Side-chain choices for a nanobody against a Streptomyces crystallin domain

The surface this nanobody covers is a patch of strands and loops, where aromatic side chains lie among small and polar residues. It belongs to a Streptomyces killer toxin-like beta/gamma crystallin domain-containing protein. All structures and binding effects here come from computation, not experiment.

Target sequence: MLRMRAKGLRARRLGLLASGALALSFLVPATASATSEGTDQAAVSCYDGSVSISLPPNGYSGTYTTSPRCNDINLRIDSGGGQWVAVCWAKYNTCQDHWTWVAEDAGYKVVATDVLDGTAFYFVTTGGGGTRTGRTAF

Starting nanobody: QVQLVESGGGLVQAGGSLRLSCAASGSISSILMYGWYRQAPGKERELVAAIISSGSLTYYADSVKGRFTISRDNAKNTVYLQMNSLKPEDTAVYYCAALGRIGPTQYWGQGTQVTVSS

Backbone model:
């Protein structure tokens, strides 16, 4: 259990400056820069925690619940064409007041920003076409 | 479970207006979204406009933006399509549709004919 704090190091006068080799560029902190990460090893990043999703052309998704992994609700479409989507909040079945265009093969699009953790939601879709597939992170 | 009855179709000259109505009855509390579709002879049915039953979120096909308006009267459980600046290309049978929240059930009306003469 090696907590490398690359501390050491590094004040500004210790010259040596062994810069060239910083090849370990990871230095991570060693791992890591620092210490505000209380649960660093168990956490996964927002997109790494994504799940697969299938979206009908005019319909709705299953219901999901937001997590601490993401601040936003994100959607990526990988096949079936771009899609107009909105987020609806499952508790009261109220929806955003706008559609978001999510283009195929354009990476993740933020569909809703700054959503509290533990919020139940689903996507609603429109615009026609066929079934789309992709991933959502929340 | 859900019945949809369209009315308001008919013959109108180009540049004119019509208002279609769709009265919904039955298990309507389970409806997530209403839509208007149209089908011209020899063409596939296409979505024209949609409205989420729980709010004011609307969608319009590009071919009708700025000319058509979808709206809903919650007290009458009726969805409207106001069609202005009508063109011969708008000639079609117009269908009201409703998407239920339970299961992927889509309900359809019988359709109403709109004919726009030049």
């Amino acid at each position: 259990m090696l907590r490398m704090r690359a501390k050491g190091l590094r004040a500004r006068r210790l010259g040596l400056l062994a810069s060239g080799a910083l090849a370990l560029s990871f230095l991570v902190p060693a791992t890591a820069s620092a210490t505000s990460e209380g649960t660093d090893q168990a956490a996964v990043s927002c997109y790494d925690g994504s799940v697969s999703i299938s979206l009908p052309p005019n319909g709705y998704s299953g219901t999901y619940t937001t997590s601490p992994r993401c601040n936003d609700i994100n959607l990526r479409i990988d096949s079936g064409g771009g899609q107009w989507v909105a987020v609806c909040w499952a508790k009261y079945n109220t929806c955003q007041d706008h559609w978001t265009w999510v283009a195929e093969d354009a990476g993740y699009k933020v569909v809703a920003t700054d959503v509290l953790d533990g919020t139940a939601f689903y996507f609603v879709t429109t615009g026609g076409g066929g079934t789309r597939t992709g991933r959502t992170a929340f | 479970q859900v019945q949809l009855v369209e009315s308001g179709g008919g013959l109108v000259q180009a540049g004119g207006s019509l208002r279609l109505s769709c009265a919904a009855s039955g298990s309507i509390s389970s409806i997530l979204m209403y839509g208007w579709y149209r089908q011209a002879p020899g063409k596939e049915r296409e979505l024209v406009a949609a409205i989420i039953s729980s709010g004011s979120l609307t969608y319009y096909a590009d071919s009708v933006k700025g000319r058509f308006t979808i709206s809903r009267d919650n007290a009458k459980n009726t969805v409207y399509l106001q069609m202005n600046s009508l063109k011969p290309e708008d000639t079609a049978v117009y269908y009201c549709a409703a998407l239920g929240r339970i299961g992927p059930t889509q309900y359809w009306g019988q359709g109403t004919q709109v004919t726009v003469s030049s």

Numbering runs sequentially along each chain, not by an antibody scheme. At the start, the binder's CDR1 loop meets target Tyr60, Tyr122 and Val124. CDR2 covers target Trp84, Asn93, Asp97 to Trp99, Val124, Thr126 and Gly127, while CDR3 reaches target Gly59, Tyr60 and Asn93. Every mutation is in the binder, and each step is compared with the working design, the best so far.

Step 1. What do Leu57→Tyr, Leu99→Met and Arg101→Asn do together?

Prediction: The variant ranks far lower, and the model cannot place it reliably. Binder Leu57 had rested against target Asp97, His98 and Trp99, and binder Leu99 against target Gly59. Binder Arg101 had hydrogen-bonded to target Tyr60 and Asn93. With all three changed, no single cause can be named.

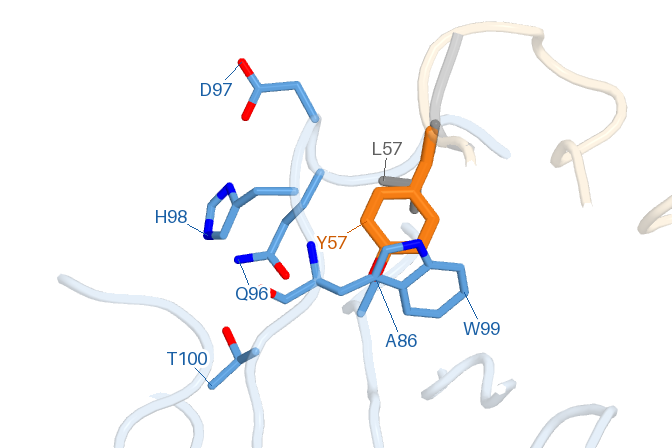
Leu57→Tyr near target Asp97, His98 and Trp99, laid onto the earlier pose, with the old side chain gray, the new one orange and target residues blue. Throughout, dashed lines are the polar contacts of just the one model drawn; the description keeps to bonds found in a majority of the models.

Step 2. How do Ser54→Asp and Gly103→Val fare?

Prediction: Predicted affinity falls sharply, and no dependable pose emerges. Binder Ser54 had hydrogen-bonded to the backbone of target Asn93, and the backbone of binder Gly103 to target Tyr60. Aspartate normally cannot donate a hydrogen bond as serine does, and valine restricts the backbone, so either could be responsible.

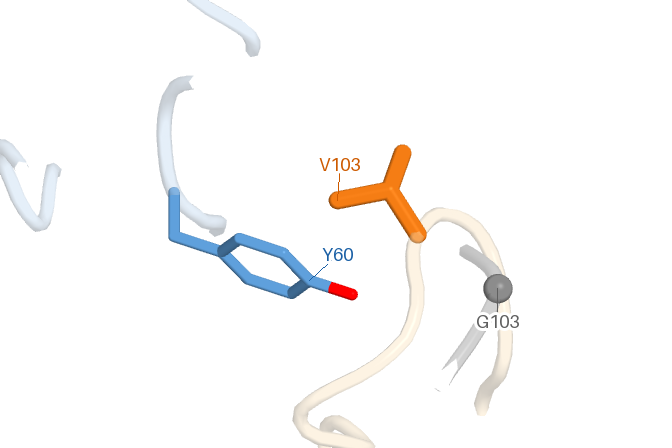
Gly103→Val beside target Tyr60, laid onto the earlier pose.

Step 3. What follows from Gly35→Leu, Tyr59→Trp and Arg101→Lys?

Prediction: The trio is predicted to strengthen binding and is carried into the working design. Binder Leu35 reaches target Asn58, where glycine made no lasting contact. Binder Trp59 meets target Trp84, Trp99, Thr126 and Gly127, as tyrosine did, but with a broader ring. Binder Lys101 keeps the backbone bond to target Tyr60 and still touches target Asn93, though without arginine's hydrogen bond to it. Binder Gly100 also loses its bond to target Tyr60. Added nonpolar surface may outweigh these losses, but the credit cannot be divided.

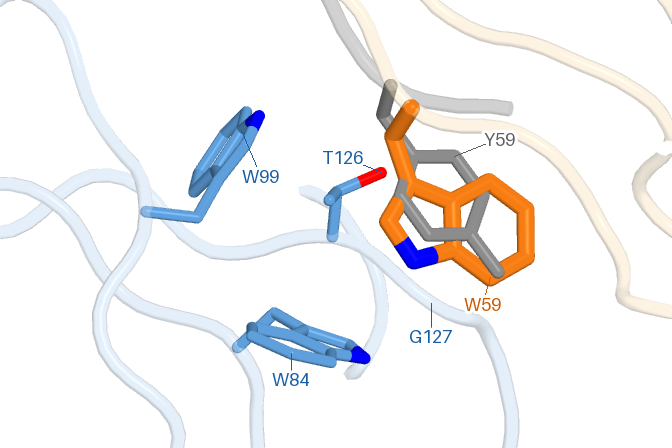
Tyr59→Trp among target Trp84, Trp99, Thr126 and Gly127.

Step 4. What about Thr58→Asn with Gly103→Arg?

Prediction: This pair ranks lower. Binder position 58 still bonds through its backbone to target Trp99, and position 103 likewise to target Tyr60, so the contacts do not explain the decline.

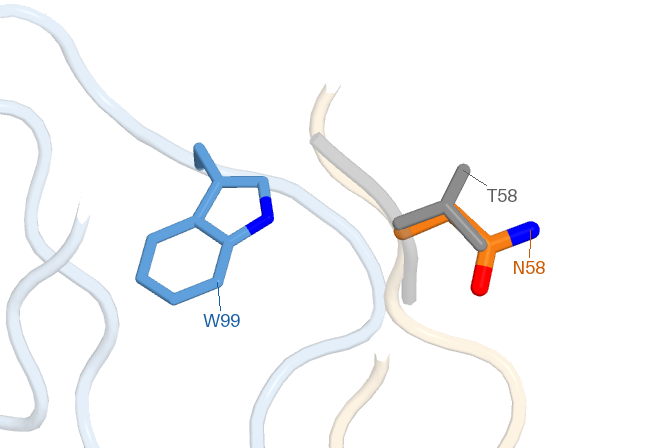
Thr58→Asn beside target Trp99.

Step 5. How does the design respond to Met33→Arg and Trp59→Tyr?

Prediction: It becomes much less likely to bind, by the model, and has no trustworthy pose. Binder Met33 had grazed target Gly59, Val124, Thr125 and Thr126, an uncharged patch that may accept arginine poorly. Tyrosine at 59 was compatible with the starting pose, which casts suspicion on the arginine, though the smaller ring may also matter.

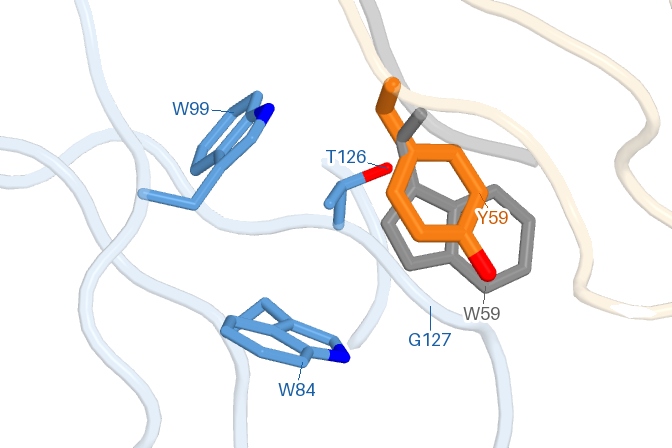
Trp59→Tyr with target Trp84, Trp99, Thr126 and Gly127.

Step 6. What does Met33→Asn do alone?

Prediction: It is predicted to be very harmful, leaving the binder's position uncertain. Methionine's light touch around target Val124 evidently understates its role. A long, flexible, nonpolar chain may fill space or support CDR1 in a way that a short polar amide cannot.

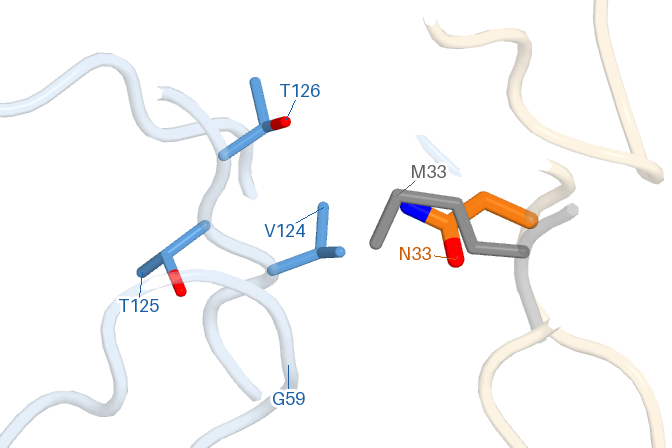
Met33→Asn near target Gly59, Val124, Thr125 and Thr126.

Step 7. What is the effect of Ile52→Ala?

Prediction: The mutation is predicted to weaken binding greatly, and the model settles on no pose. Binder Ile52 had nestled against target Trp99 and Val124. Alanine's lone methyl group probably leaves a gap between these hydrophobic side chains.

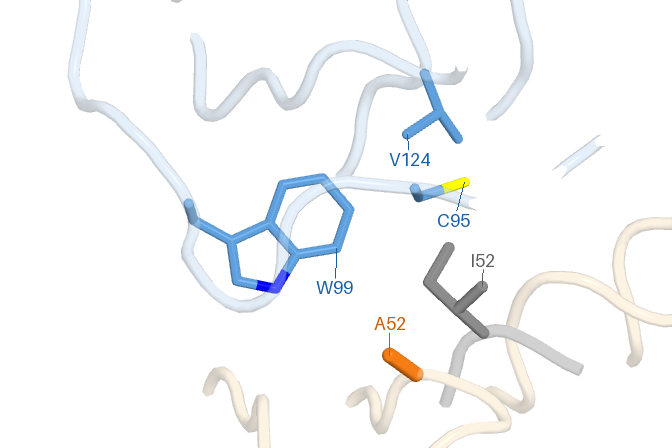
Ile52→Ala near target Cys95, Trp99 and Val124.

Step 8. Where do Ser54→Ala and Leu57→Glu leave the design?

Prediction: Predicted affinity falls, and the binder adopts a different pose. Binder Ser54 had brushed target Asn93 and Cys95, while binder Leu57 lay against target His98 and Trp99. Neither replacement holds a contact. Glutamate may be unwelcome near target Asp97, but its effect cannot be separated from the alanine's.

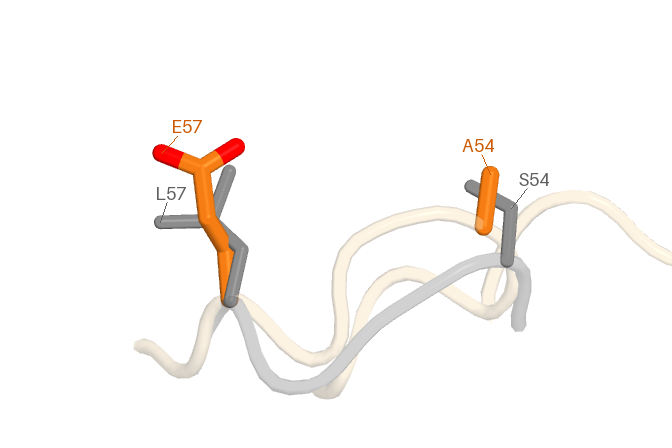
Leu57→Glu and Ser54→Ala, with the old binder laid onto the new pose and no target residue near enough to draw.

Step 9. What happens with Leu32→Met?

Prediction: Predicted affinity rises, and Met32 joins the working design. Leucine had touched target Tyr60 and Val124. Methionine gives up Val124 but stays against Tyr60 and adds a backbone hydrogen bond to it, perhaps because an unbranched chain lets the loop settle differently. Other binder contacts shift too: Ile52 moves from target Trp99 and Val124 to Cys95, Leu99 moves from target Gly59 to Asn58, and Lys101 gains target Tyr122.

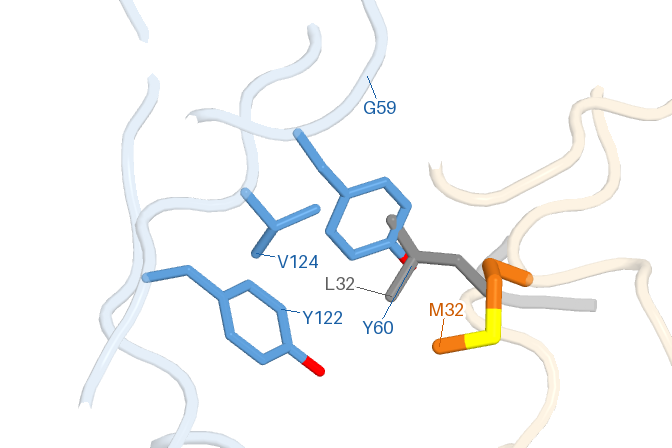
Leu32→Met near target Gly59, Tyr60, Tyr122 and Val124.

Step 10. What comes of Met33→Asn, Leu57→Pro and Ile102→Lys?

Prediction: The combination ranks far lower and cannot be placed with confidence. Binder Ile102 had no stable contact to lose, whereas binder Leu57 had covered target Asp97 to Trp99. The asparagine, very harmful by the model in step 6, could account for this alone, so little is learned about the others.

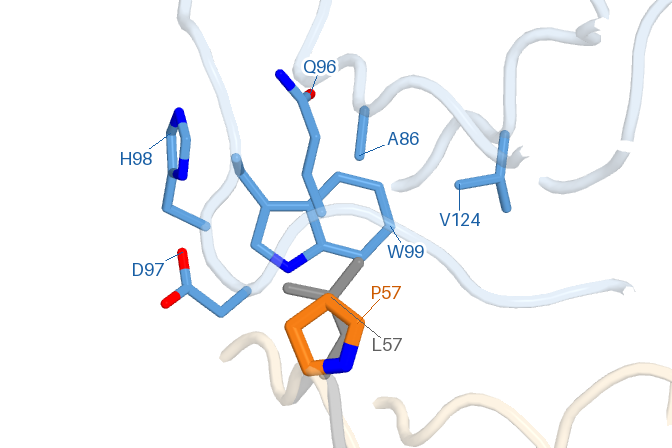
Leu57→Pro near target Asp97, His98 and Trp99, laid onto the earlier pose.

Step 11. How do Ser53→Trp and Ile102→Lys compare with the working design?

Prediction: Together they are predicted to be helpful, and both are kept. Binder Trp53 lies against target Asn93, where serine had no persistent contact, and its flat ring is a plausible partner for an amide. Binder position 102 stays clear of the target before and after. The new contact points to tryptophan, although lysine could contribute indirectly.

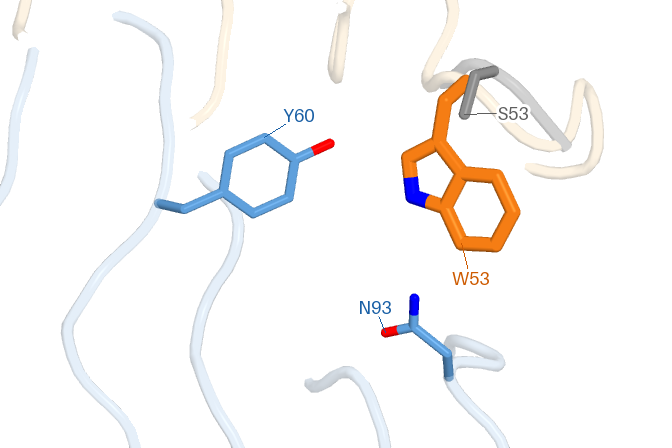
Ser53→Trp with target Tyr60 and Asn93.

Step 12. What does Leu57→Pro do by itself?

Prediction: The design is far less likely to bind, by the model. Yet proline still touches target Asp97, His98 and Trp99, and binder Ile52 regains target Val124, so the contacts offer no explanation. Proline may strain the backbone next to binder Thr58, which bonds to target Trp99.

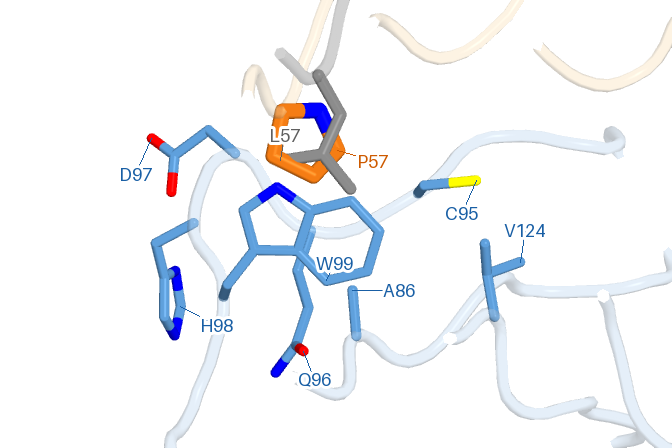
Leu57→Pro near target Cys95, Asp97, His98 and Trp99.

Step 13. What if Leu57→Pro is paired with Gln106→Asp?

Prediction: Predicted affinity drops steeply. Proline again keeps leucine's partners, binder Met33 draws closer to target Val124, and binder position 106 holds no contact as either residue. The proline is probably enough to explain the loss, given step 12.

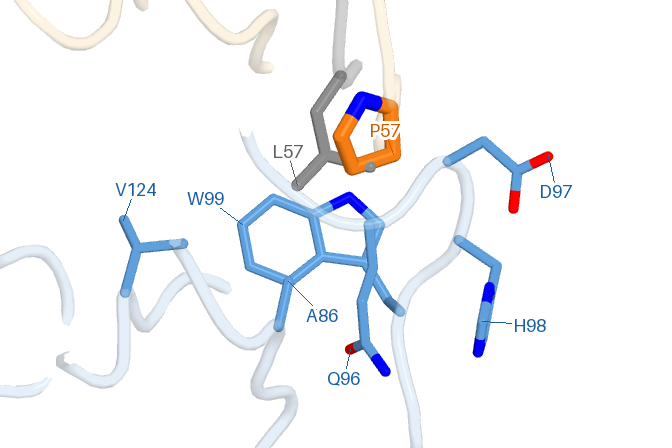
Leu57→Pro with target Asp97, His98, Trp99 and Val124.

Step 14. And Met33→Asn together with Leu57→Pro?

Prediction: The pair is predicted to be very harmful, and no reliable complex results. It replaces the binder methionine skimming target Asn58 to Tyr60 and Val124 to Thr126, along with the binder leucine on target Asp97 to Trp99. Each mutation has already ranked far lower alone.

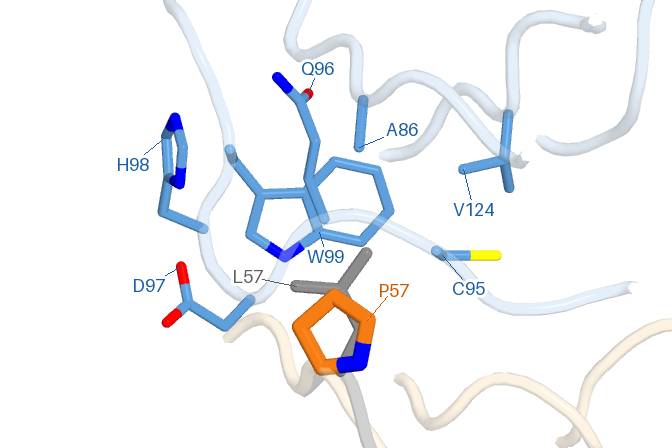
Leu57→Pro near target Gln96 to Trp99, laid onto the earlier pose.

Step 15. What does Met32→Leu do at this stage?

Prediction: The reversal is predicted to weaken binding greatly. Leucine still rests on target Tyr60, but the backbone hydrogen bond disappears. Read with step 9, this suggests that the side chain at binder position 32 decides whether the backbone can make that bond.

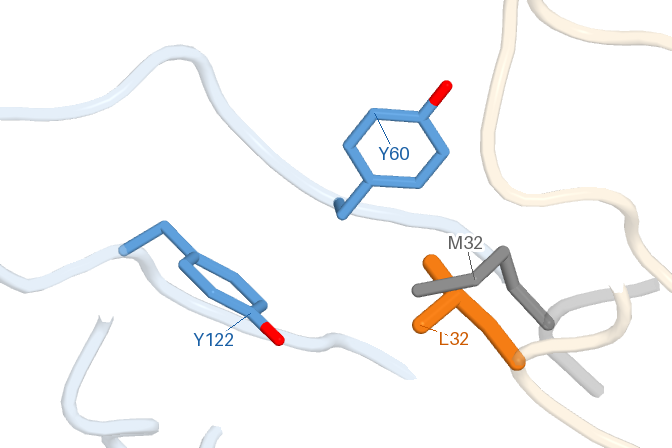
Met32→Leu beside target Tyr60 and Tyr122.

Step 16. How does Leu35→Glu fare?

Prediction: It ranks far lower. Binder Leu35 had pressed against target Asn58, which glutamate only skims. Although that partner is polar, the position seems to favor nonpolar bulk, perhaps because a partly buried charge loses water without finding a good bond in exchange.

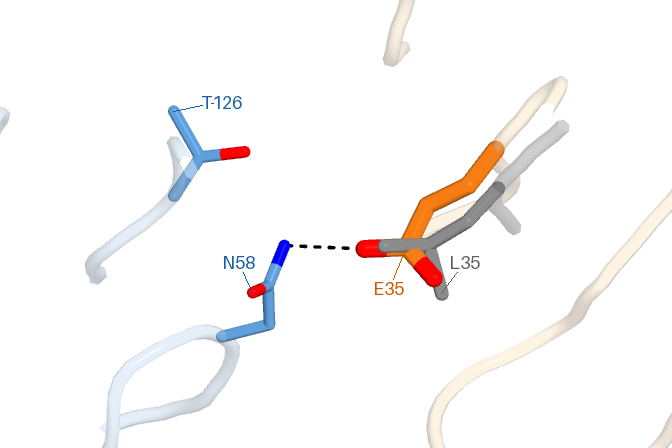
Leu35→Glu near target Asn58 and Thr126.

Step 17. What results from Met33→Asn with Gln106→Asp?

Prediction: Binding becomes much less likely, by the model, and the pose is unresolved. Binder Gln106 had no regular target partner, so the likelier cause is the loss of binder Met33 from beside target Tyr60 and Val124.

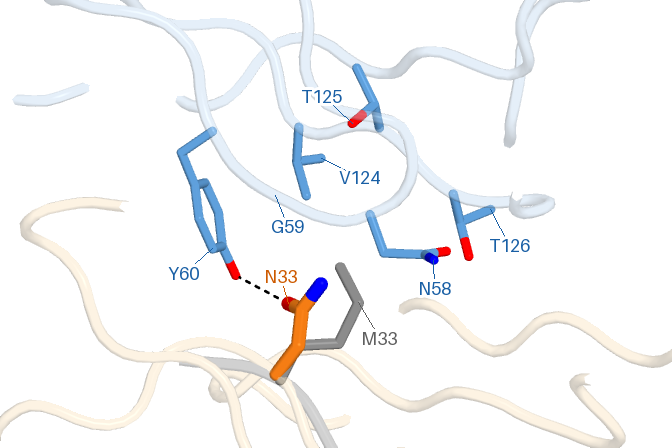
Met33→Asn near target Asn58 to Tyr60 and Val124 to Thr126.

Step 18. What does Met33→Asn alone do to the present working design?

Prediction: Predicted affinity falls sharply, again without a credible pose. As in step 6, methionine had only light contact with the target, so the inference that it fills space or supports the loop still fits with Met32 and Trp53 in place.

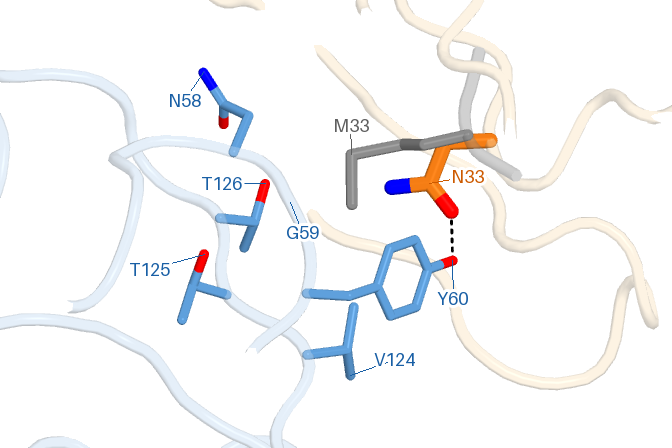
Met33→Asn with target Gly59, Tyr60, Val124 and Thr126.

The best design overall comes from step 11. It ranks far higher than the start and has a confidently predicted interface. It carries Leu32→Met, Gly35→Leu, Ser53→Trp, Tyr59→Trp, Arg101→Lys and Ile102→Lys.

Final nanobody: QVQLVESGGGLVQAGGSLRLSCAASGSISSIMMYLWYRQAPGKERELVAAIIWSGSLTWYADSVKGRFTISRDNAKNTVYLQMNSLKPEDTAVYYCAALGKKGPTQYWGQGTQVTVSS

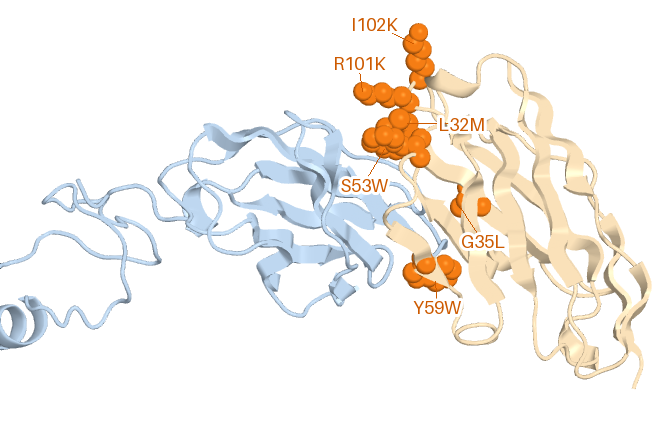
The whole final complex, with the target pale blue, the binder pale orange and side chains that differ from the start as orange spheres.

Against this target, the predictions favor mostly uncharged, sizeable side chains, supported by backbone hydrogen bonds. At the target's Asn58 to Tyr60 loop, they favor binder Met32, which bonds through its backbone to Tyr60, and nonpolar Leu35 against Asn58. Binder Leu99 lies along the same loop, and framework Tyr37 hydrogen-bonds to target Asn58. Binder Met33 appears important despite its faint contacts.

In CDR2, the predictions favor hydrophobic bulk at binder Ile52, by target Cys95, and leucine at 57, on target Asp97 to Trp99, with binder Thr58 bonding through its backbone to target Trp99. Large aromatic rings appear to suit binder position 53, on target Asn93, and position 59, among target Trp84, Trp99, Thr126 and Gly127, although both arrived with other mutations. Binder framework Leu47 also covers target Gly127.

The clearest things to avoid, by the model, are leucine at binder position 32, asparagine at 33, glutamate at 35, alanine at 52 and proline at 57. Arginine at 33, glutamate or tyrosine at 57, and replacements for binder Ser54, Thr58 or Gly103 ranked lower only alongside other mutations, so the case against them is less certain.